Side-chain changes in a minibinder for the copper chaperone PCu(A)C

The starting design was a 90-residue minibinder that laid its second, third and fourth helices across the strands and loops of the copper chaperone PCu(A)C.

Target: MKIKALLLSLLTISPFTSACAKIMAHDVYARATPPSAETSALFGHFMNHSDKDRYIVSAETKAAGKVELHDVIMDGEVMKMRQVEKIKIPANGSVTLKPGSLHIMLFNLEKPLAEGNTIPVKITFANGETQELEAPIKKVMSGMKHEHHH

Starting binder: MLEIMDRLIEIAEELEGVFYEKGKAYAELVKKDLKEGRENAKTKEEYGEMFDELAFLIMAAVDYGKPEAKKKIKDLYLEHLELFEKFENL

Backbone model:
Amino acid sequence: MKIKALLLSLLTISPFTSACAKIMAHDVYARATPPSAETSALFGHFMNHSDKDRYIVSAETKAAGKVELHDVIMDGEVMKMRQVEKIKIPANGSVTLKPGSLHIMLFNLEKPLAEGNTIPVKITFANGETQELEAPIKKVMSGMKHEHHH
Amino acid sequence: MLEIMDRLIEIAEELEGVFYEKGKAYAELVKKDLKEGRENAKTKEEYGEMFDELAFLIMAAVDYGKPEAKKKIKDLYLEHLELFEKFENL
């Protein structure tokens, strides 16, 4: 949040919602897409600093017409991808949205997601609390750590 | 470690064949990014990001893949999960 620079210098409170002080989103990003793409995904990590299990129940962004929570399940002898109603973040634990597991699908993109930009994302939890994020659009491997030029 | 990453690239190559022409742009993007990761990554965390890249292609294959390829897509996804478990134990 914007007060963060002043907060770190002056220990002022963040204007973040009260729910976000318990659930910390780390490295949440949207995958950059080719020019003709209509689908992408959000990946990242959520940490729960509370004594209660929390659940992501929906997400939304103006960048996509439809957003779904997805997982992989066993259906007989085969794995299937399916929409799920919620993503659990265990008490004093975490969840990672990653390949082969839980992730957030972005369908019907308003336009291709270009690296270097951000999209706004609103996460809604089962208890009605929300968290707003600015998700950078990036390639996974051009990630975060290789760009150190001045 | 690099044996696993090479297999991720091979899976992406196999998935390319499941697309109609319109969907091949997803495969080209992911293959390029996996090869860049394979060449440039230095840490376990950076190598781990290659799994996210392949999952992106798998999701695209579910949406844009040929109907007759559904079993192949699921088999490659299962292998991707097994590779991830192996990778996490390194």
């Amino acid at each position: 949040m914007k007060i963060k620079a002043l907060l770190l210098s002056l220990l002022t409170i963040s204007p973040f919602t009260s729910a976000c002080a318990k659930i910390m989103a780390h490295d949440v990003y949207a995958r950059a897409t080719p020019p003709s793409a209509e689908t992408s995904a959000l990946f990242g990590h959520f940490m729960n600093h509370s004594d209660k299990d929390r659940y992501i129940v929906s997400a939304e962004t103006k960048a996509a017409g439809k957003v779904e929570l997805h997982d992989v399940i066993m259906d007989g002898e085969v794995m299937k991808m399916r929409q799920v109603e919620k993503i659990k973040i265990p008490a004093n634990g975490s969840v990672t949205l990653k390949p082969g597991s839980l992730h957030i699908m972005l369908f019907n993109l308003e336009k291709p997601l270009a690296e270097g930009n951000t999209i706004p994302v609103k996460i809604t939890f089962a208890n009605g609390e929300t968290q707003e994020l600015e998700a950078p659009i990036k390639k996974v491997m051009s990630g975060m750590k290789h760009e150190h030029h001045h | 470690m690099l044996e696993i990453m090479d297999r991720l690239i091979e899976i992406a190559e196999e998935l390319e064949g499941v697309f109609y022409e319109k969907g091949k742009a997803y495969a080209e993007l992911v293959k390029k990014d996996l090869k860049e990761g394979r060449e440039n990554a230095k840490t376990k965390e950076e190598y781990g990001e290659m799994f996210d890249e392949l999952a992106f292609l798998i999701m695209a294959a579910v949406d844009y893949g040929k109907p007759e390829a559904k079993k192949k897509i699921k088999d490659l996804y299962l292998e991707h999960l097994e590779l991830f478990e192996k990778f996490e134990n390194l």

All structures and all effects on binding described here were computed, not measured.

Helix 2 rested on the target's Pro34 loop and formed salt bridges with its Arg31 and Lys139. Helix 3 ran from the target's Met141 past Pro99 to Met81, and helix 4 met its Val78 and Met79. Each round altered the best binder so far, called the reference.

In round 1, the Glu49→Val variant, modelled with the target, seemed no different as a binder and was set aside. Glu49, in helix 3, had lain against the target's Val140 and Met141. The shorter valine reached only Val140, at little apparent cost.

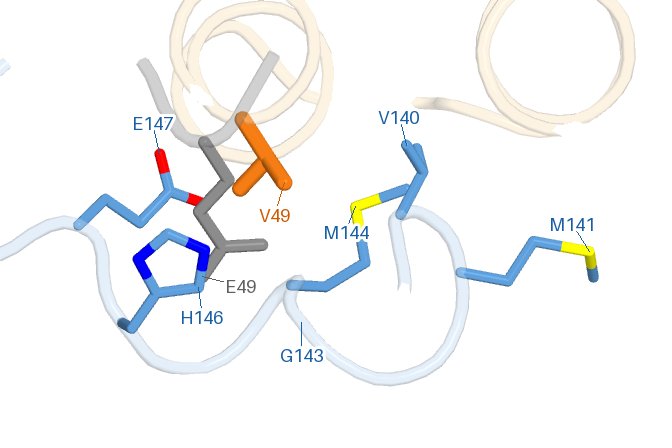
Glu49→Val near target Val140 and Met141, with the old side chain gray, the new one orange and target residues blue. These views use one predicted model apiece and draw its polar contacts as dashes; a bond that most other predictions lack is treated as absent in the text.

Round 2 tested Phe56→Asn, and predicted binding worsened. The phenylalanine, in helix 3, had leaned on the target's Arg31. A small amide may have been a poor substitute for that broad ring, but the variant could not be placed reliably, leaving its contacts unknown.

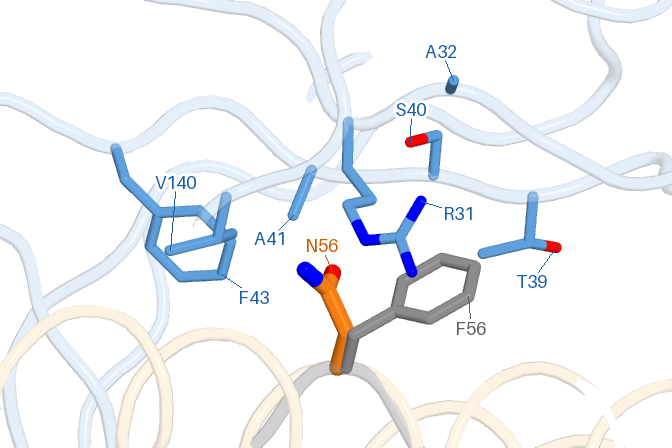
Phe56→Asn, laid onto the earlier design's pose, near target Arg31 and Phe43.

With Asp52→Leu, in round 3, the binder was expected to bind less tightly than the reference. Asp52, also in helix 3, had sat against the target's Pro99. No dependable arrangement emerged for the leucine variant, so contacts could not explain the loss.

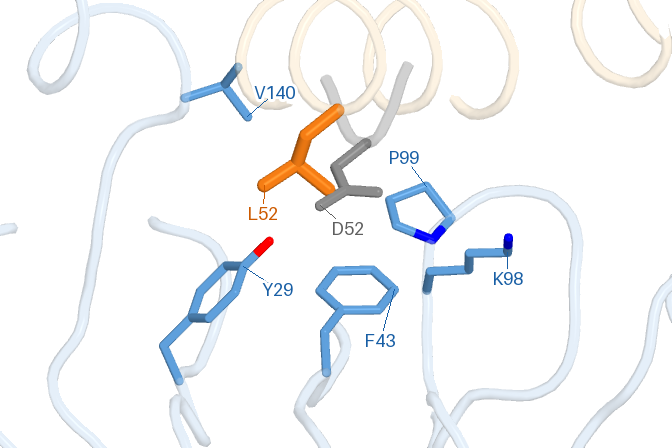
Asp52→Leu near target Lys98 and Pro99.

The Lys74→Ser variant of round 4 was modelled as a stronger binder and became the reference. The lysine, in helix 4, had lain along the target's Val78 and Met79. Serine kept the Val78 contact and hydrogen-bonded to the Met79 backbone, as a short hydroxyl side chain can at a strand edge. Elsewhere, binder Asp52 and Lys71 gained salt bridges to target Lys98 and Glu77, respectively, and binder Leu78 met target Met74, while the bridge from binder Glu36 to target Lys139 was lost.

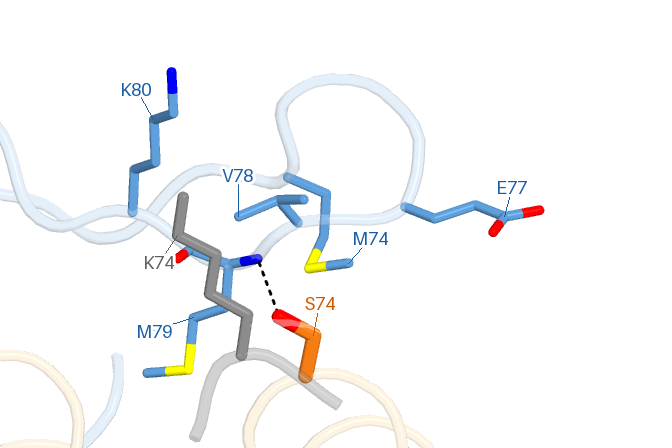
Lys74→Ser near target Val78 and Met79.

Round 5 brought Tyr26→His + Asp63→Leu, and predicted binding improved, so both were carried forward. In helix 2, histidine stayed on the target's Pro34 but gave up tyrosine's contact with Ala37 and its hydrogen bonding to Thr39. In helix 3, Asp63 had only grazed the target's Met81 and Met105, whereas leucine settled against both and against Thr39. Replacing a charge beside two methionines plausibly drove the gain, though this round alone could not separate the changes.

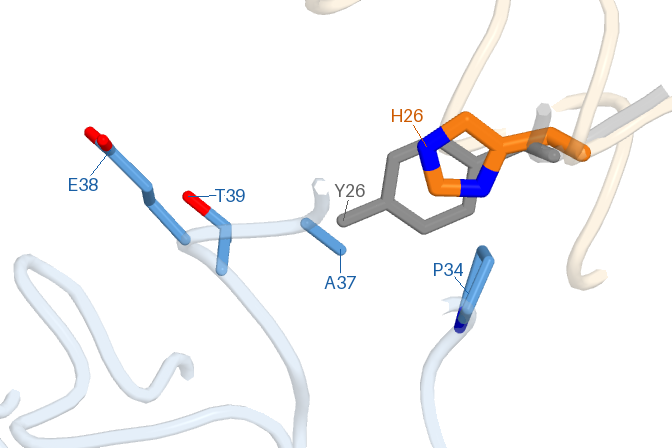
Tyr26→His near target Pro34, Ala37 and Thr39.

With Met50→Ile, in round 6, the binder was expected to bind about as tightly as the reference, which stayed in place. Either hydrophobic side chain covered the target's Met141 from helix 3, suggesting some freedom of shape there.

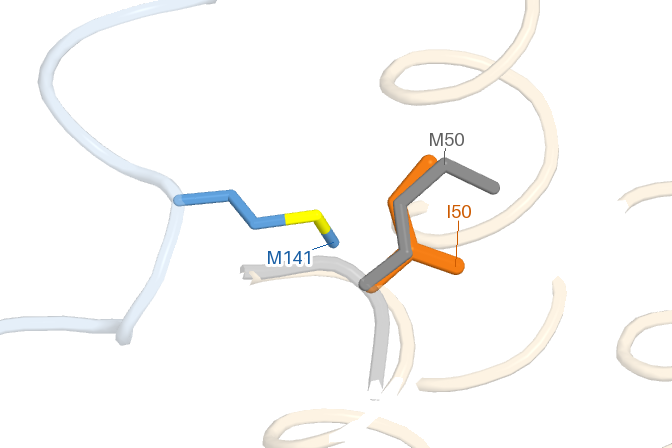
Met50→Ile beside target Met141.

The Asp52→Ile variant of round 7 was modelled as a far weaker binder. In the reference, Asp52 paired with the target's Lys98 and touched its Pro99 and Val140. Isoleucine could not supply that charge, but its complex was too uncertain to establish the cause.

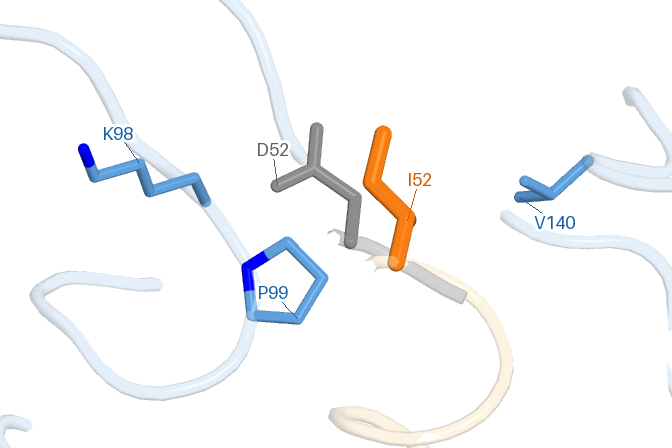
Asp52→Ile near target Lys98, Pro99 and Val140.

Round 8 tested Lys42→Arg + Lys71→Arg, and predicted binding held, so neither was kept. Loop position 42 went from no lasting contact to a glancing one with the target's His146. Arg71, in helix 4, preserved the salt bridge to target Glu77, which either positive group could evidently make.

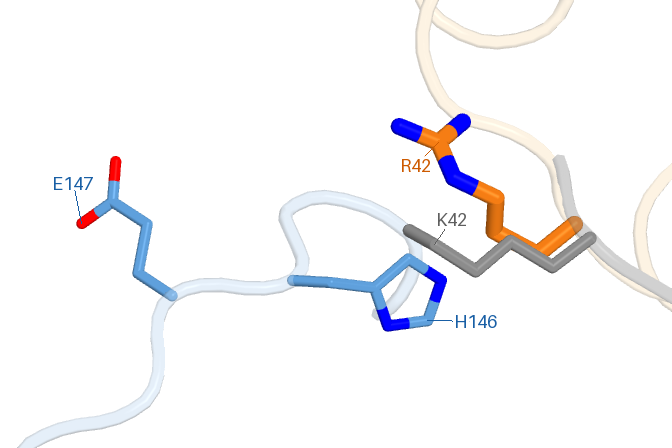
Lys42→Arg near target His146 and Glu147.

With Asp33→Ser, in round 9, expected binding roughly matched that of the reference, which was retained. The helix 2 aspartate had formed a salt bridge with the target's Lys139, while serine merely brushed its Met141. That charge pair appeared dispensable here.

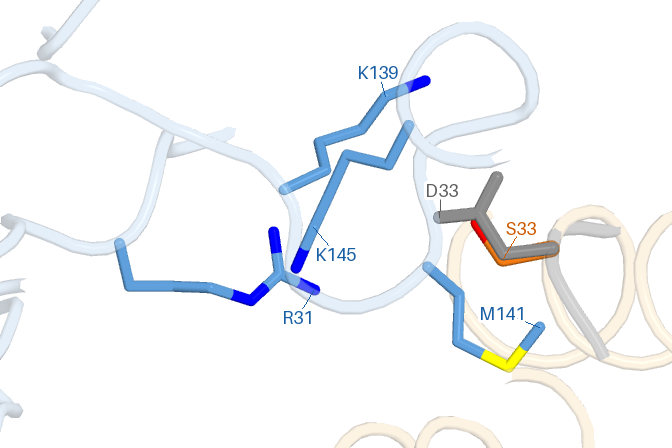
Asp33→Ser near target Arg31, Lys139 and Met141.

The Lys22→Arg + Tyr77→His variant of round 10 was modelled as a much weaker binder. Position 22, in helix 2, hardly reached the target's Ser36 with either residue. Tyr77, in helix 4, had nestled among the target's Val72, Met74 and Met79 and hydrogen-bonded to its Gly100 backbone; histidine retained only the methionines. Binder Asp52 also lost its bridge to target Lys98. The missing tyrosine was the likelier cause, although it was not tested alone.

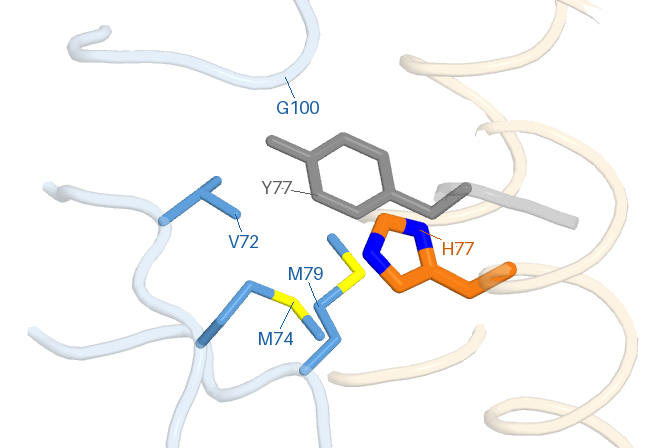
Tyr77→His near target Val72, Met74, Met79 and Gly100.

Round 11 examined Ser74→Asn, and computed binding stayed about level, so serine remained. Asparagine hydrogen-bonded to the backbone of the target's Glu77 as well as Met79, but lost serine's close fit against Val78 and Met79. Salt bridges to target Lys98 and Glu77 also lapsed, perhaps offsetting the added bond.

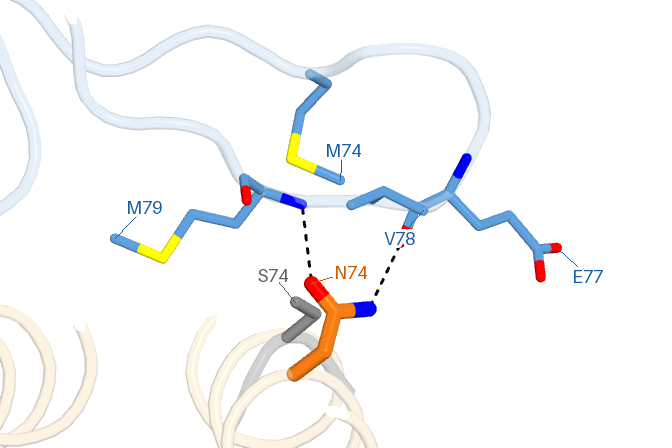
Ser74→Asn near target Glu77, Val78 and Met79.

With Leu29→Lys + Glu53→Leu, in round 12, the binder was expected to bind less tightly than the reference. Leu29, in helix 2, had made only faint contacts, and lysine put a positive charge near the target's Lys139. In helix 3, Leu53 still touched target Met141 but lost glutamate's bridge to Arg31. Binder Asp33 also parted from target Lys139. Repulsion in this basic patch was a plausible cause, but neither change was isolated.

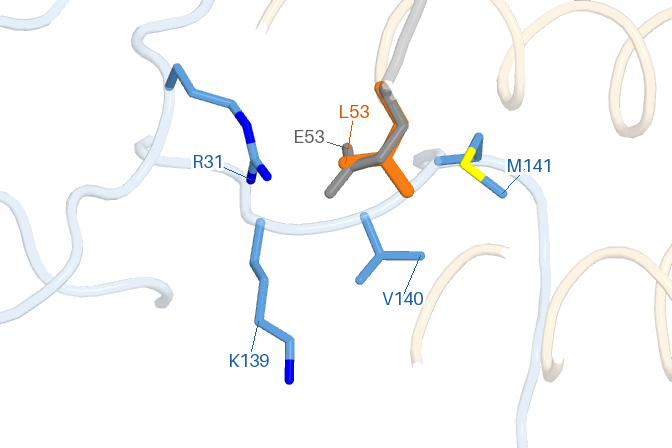
Glu53→Leu near target Arg31, Lys139 and Met141.

The Lys22→Ile variant of round 13 seemed no different as a binder in the model and was not kept. Lysine had skimmed the target's Ser36 and isoleucine made no persistent contact, consistent with a position on the rim.

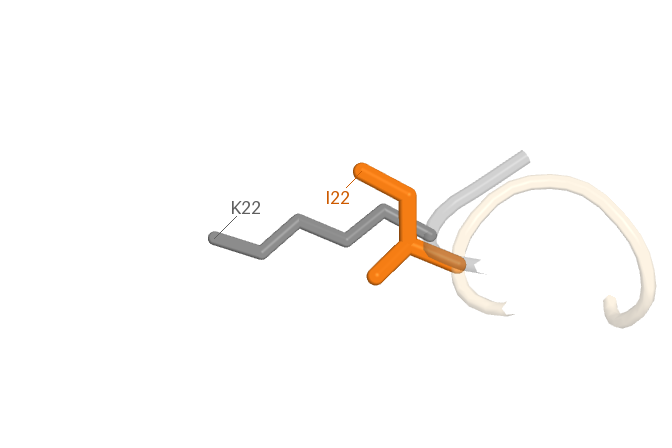
Lys22→Ile, with no target residue close enough to be drawn.

Round 14 tested His26→Tyr, and predicted binding improved greatly, giving a new reference. Histidine had touched only the target's Pro34. The restored tyrosine also reached Ala37 and hydrogen-bonded to the Thr39 backbone, so its longer, hydroxyl-tipped ring seemed to suit this loop. The result implied that Leu63 had produced the gain of round 5 despite the histidine.

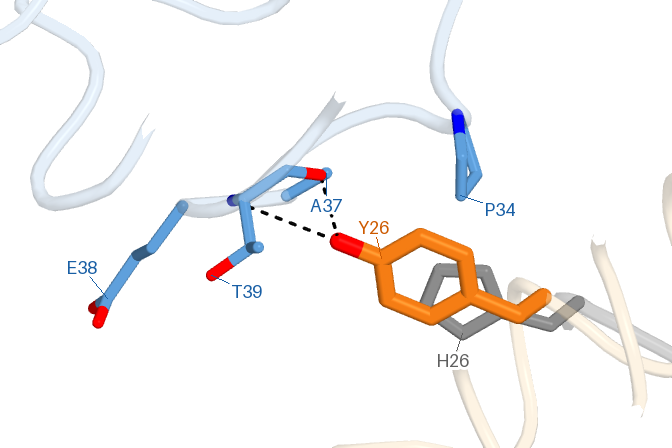
His26→Tyr near target Pro34, Ala37 and Thr39.

With Glu53→Ser + Tyr64→His, in round 15, the binder was expected to bind about as well as the reference, and neither change was adopted. Serine gave up the salt bridge to the target's Arg31. Further along helix 3, histidine lost tyrosine's hydrogen bond and close contact with target Thr39. The contacts did not explain this tolerance, but it suggested that losing the Arg31 bridge was not enough to account for round 12.

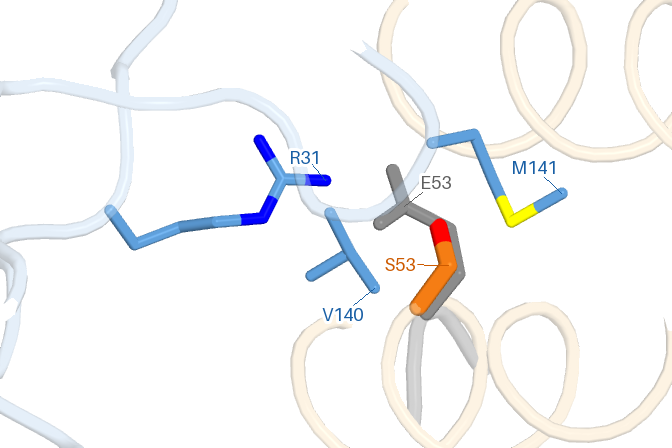
Glu53→Ser near target Arg31, Val140 and Met141.

The Asp33→Asn + Phe56→Leu variant of round 16 was modelled as a far weaker binder. Asparagine lost the salt bridges to the target's Arg31 and Lys139. Leucine kept phenylalanine's partners, target Arg31, Phe43 and Pro99, and added Val140, but binder Met59 slipped off target Phe43. Since Ser33 had been tolerated and Asn56 had not, loss of the aromatic ring was the stronger suspect, though both changes may have contributed.

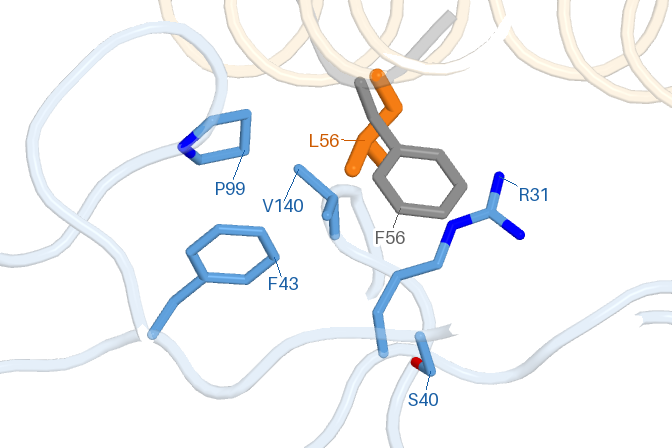
Phe56→Leu near target Arg31, Phe43, Pro99 and Val140.

Round 17 brought Ile58→Phe + Ala60→Met, and predicted binding improved, so both helix 3 changes entered the reference. Phenylalanine took over isoleucine's contact with the target's Met79. Methionine reached target Thr39, where alanine had made no lasting contact, and binder Leu63 now met target Phe107. The larger side chains probably filled the interface more completely, although their separate shares were unresolved. The bridge from binder Asp52 to target Lys98 disappeared.

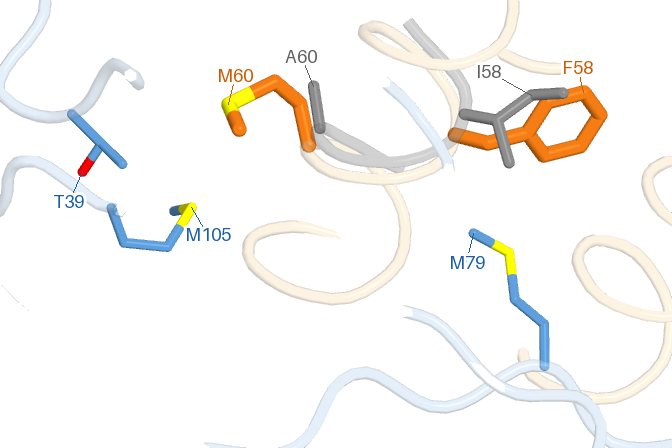
Ile58→Phe + Ala60→Met near target Thr39, Met79 and Met105.

With Asp52→Trp, in round 18, the binder was expected to bind about as tightly as the reference, and aspartate stayed. Asp52 now touched only the target's Pro99, while tryptophan lay against both Lys98 and Pro99. Charge was thus not essential in this background, nor bulk forbidden. A flat ring might fit where branched aliphatic groups had fared badly, but those had been tested in different references.

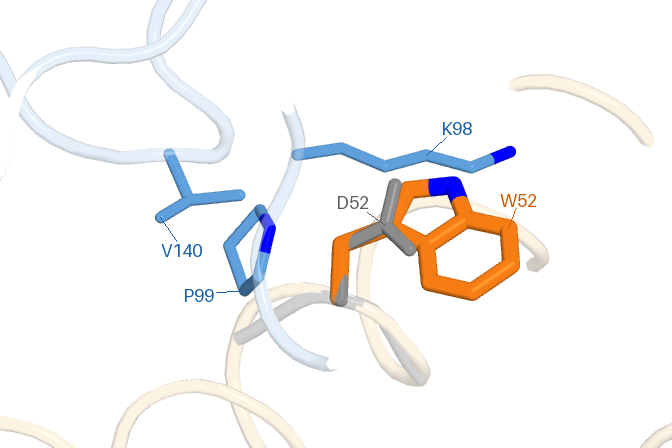
Asp52→Trp near target Lys98 and Pro99.

The Met60→Gln variant of round 19 was modelled as a weaker binder and was dropped. Methionine had rested against the target's Thr39, which glutamine scarcely touched. Their similar lengths suggested that nonpolar character mattered as well as reach.

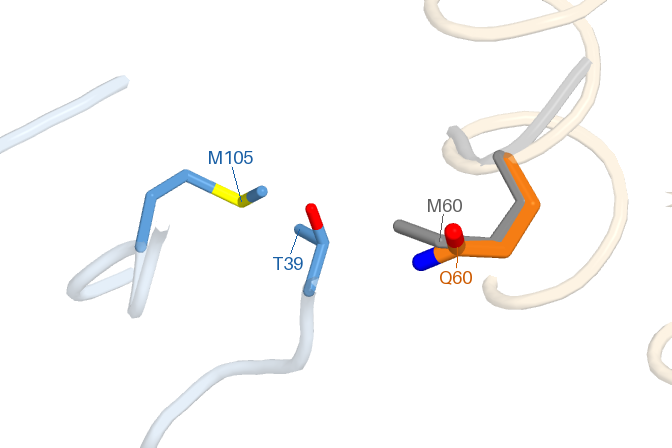
Met60→Gln near target Thr39 and Met105.

The best design overall was that of round 17, carrying Ile58→Phe + Ala60→Met + Asp63→Leu + Lys74→Ser. It was predicted to bind far better than the start, with a confidently modelled interface.

Final binder: MLEIMDRLIEIAEELEGVFYEKGKAYAELVKKDLKEGRENAKTKEEYGEMFDELAFLFMMAVLYGKPEAKKKISDLYLEHLELFEKFENL

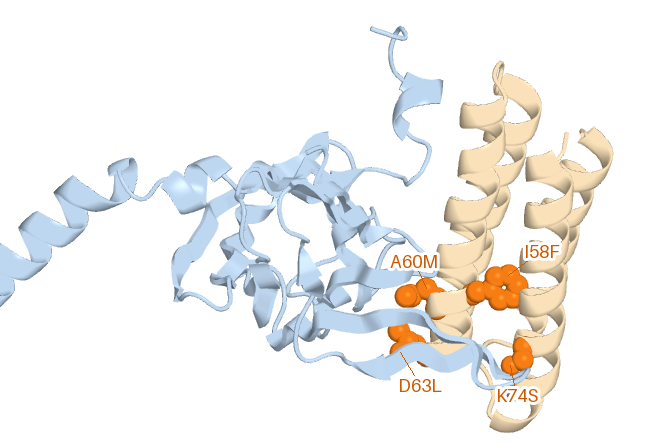
The whole final complex, with the target pale blue, the binder pale orange and side chains that differ from the start as orange spheres.

For this target, the predictions favored a largely nonpolar helix 3 flanked by hydrogen bonds to the target backbone. In the middle, they favored binder Phe56 against target Arg31, Phe43 and Pro99, leucine at 63 beside target Met81, and the pair Phe58 and Met60 on target Met79 and Thr39. On the flanks, they favored tyrosine at 26 on the target's Pro34 loop, a small polar residue such as serine or asparagine at 74 for the target's Met79 backbone, and probably tyrosine at 77 beside target Met74 and Met79.

Binder positions 22, 42, 49, 50, 64 and 71 tolerated at least one substitution, and several salt bridges appeared expendable. The predictions disfavored histidine at 26, leucine or isoleucine at 52, asparagine at 56, glutamine at 60 and aspartate at 63. On the weaker evidence of paired changes, they also argued against leucine at 56, histidine at 77 and a positive charge at 29 facing the target's Lys139.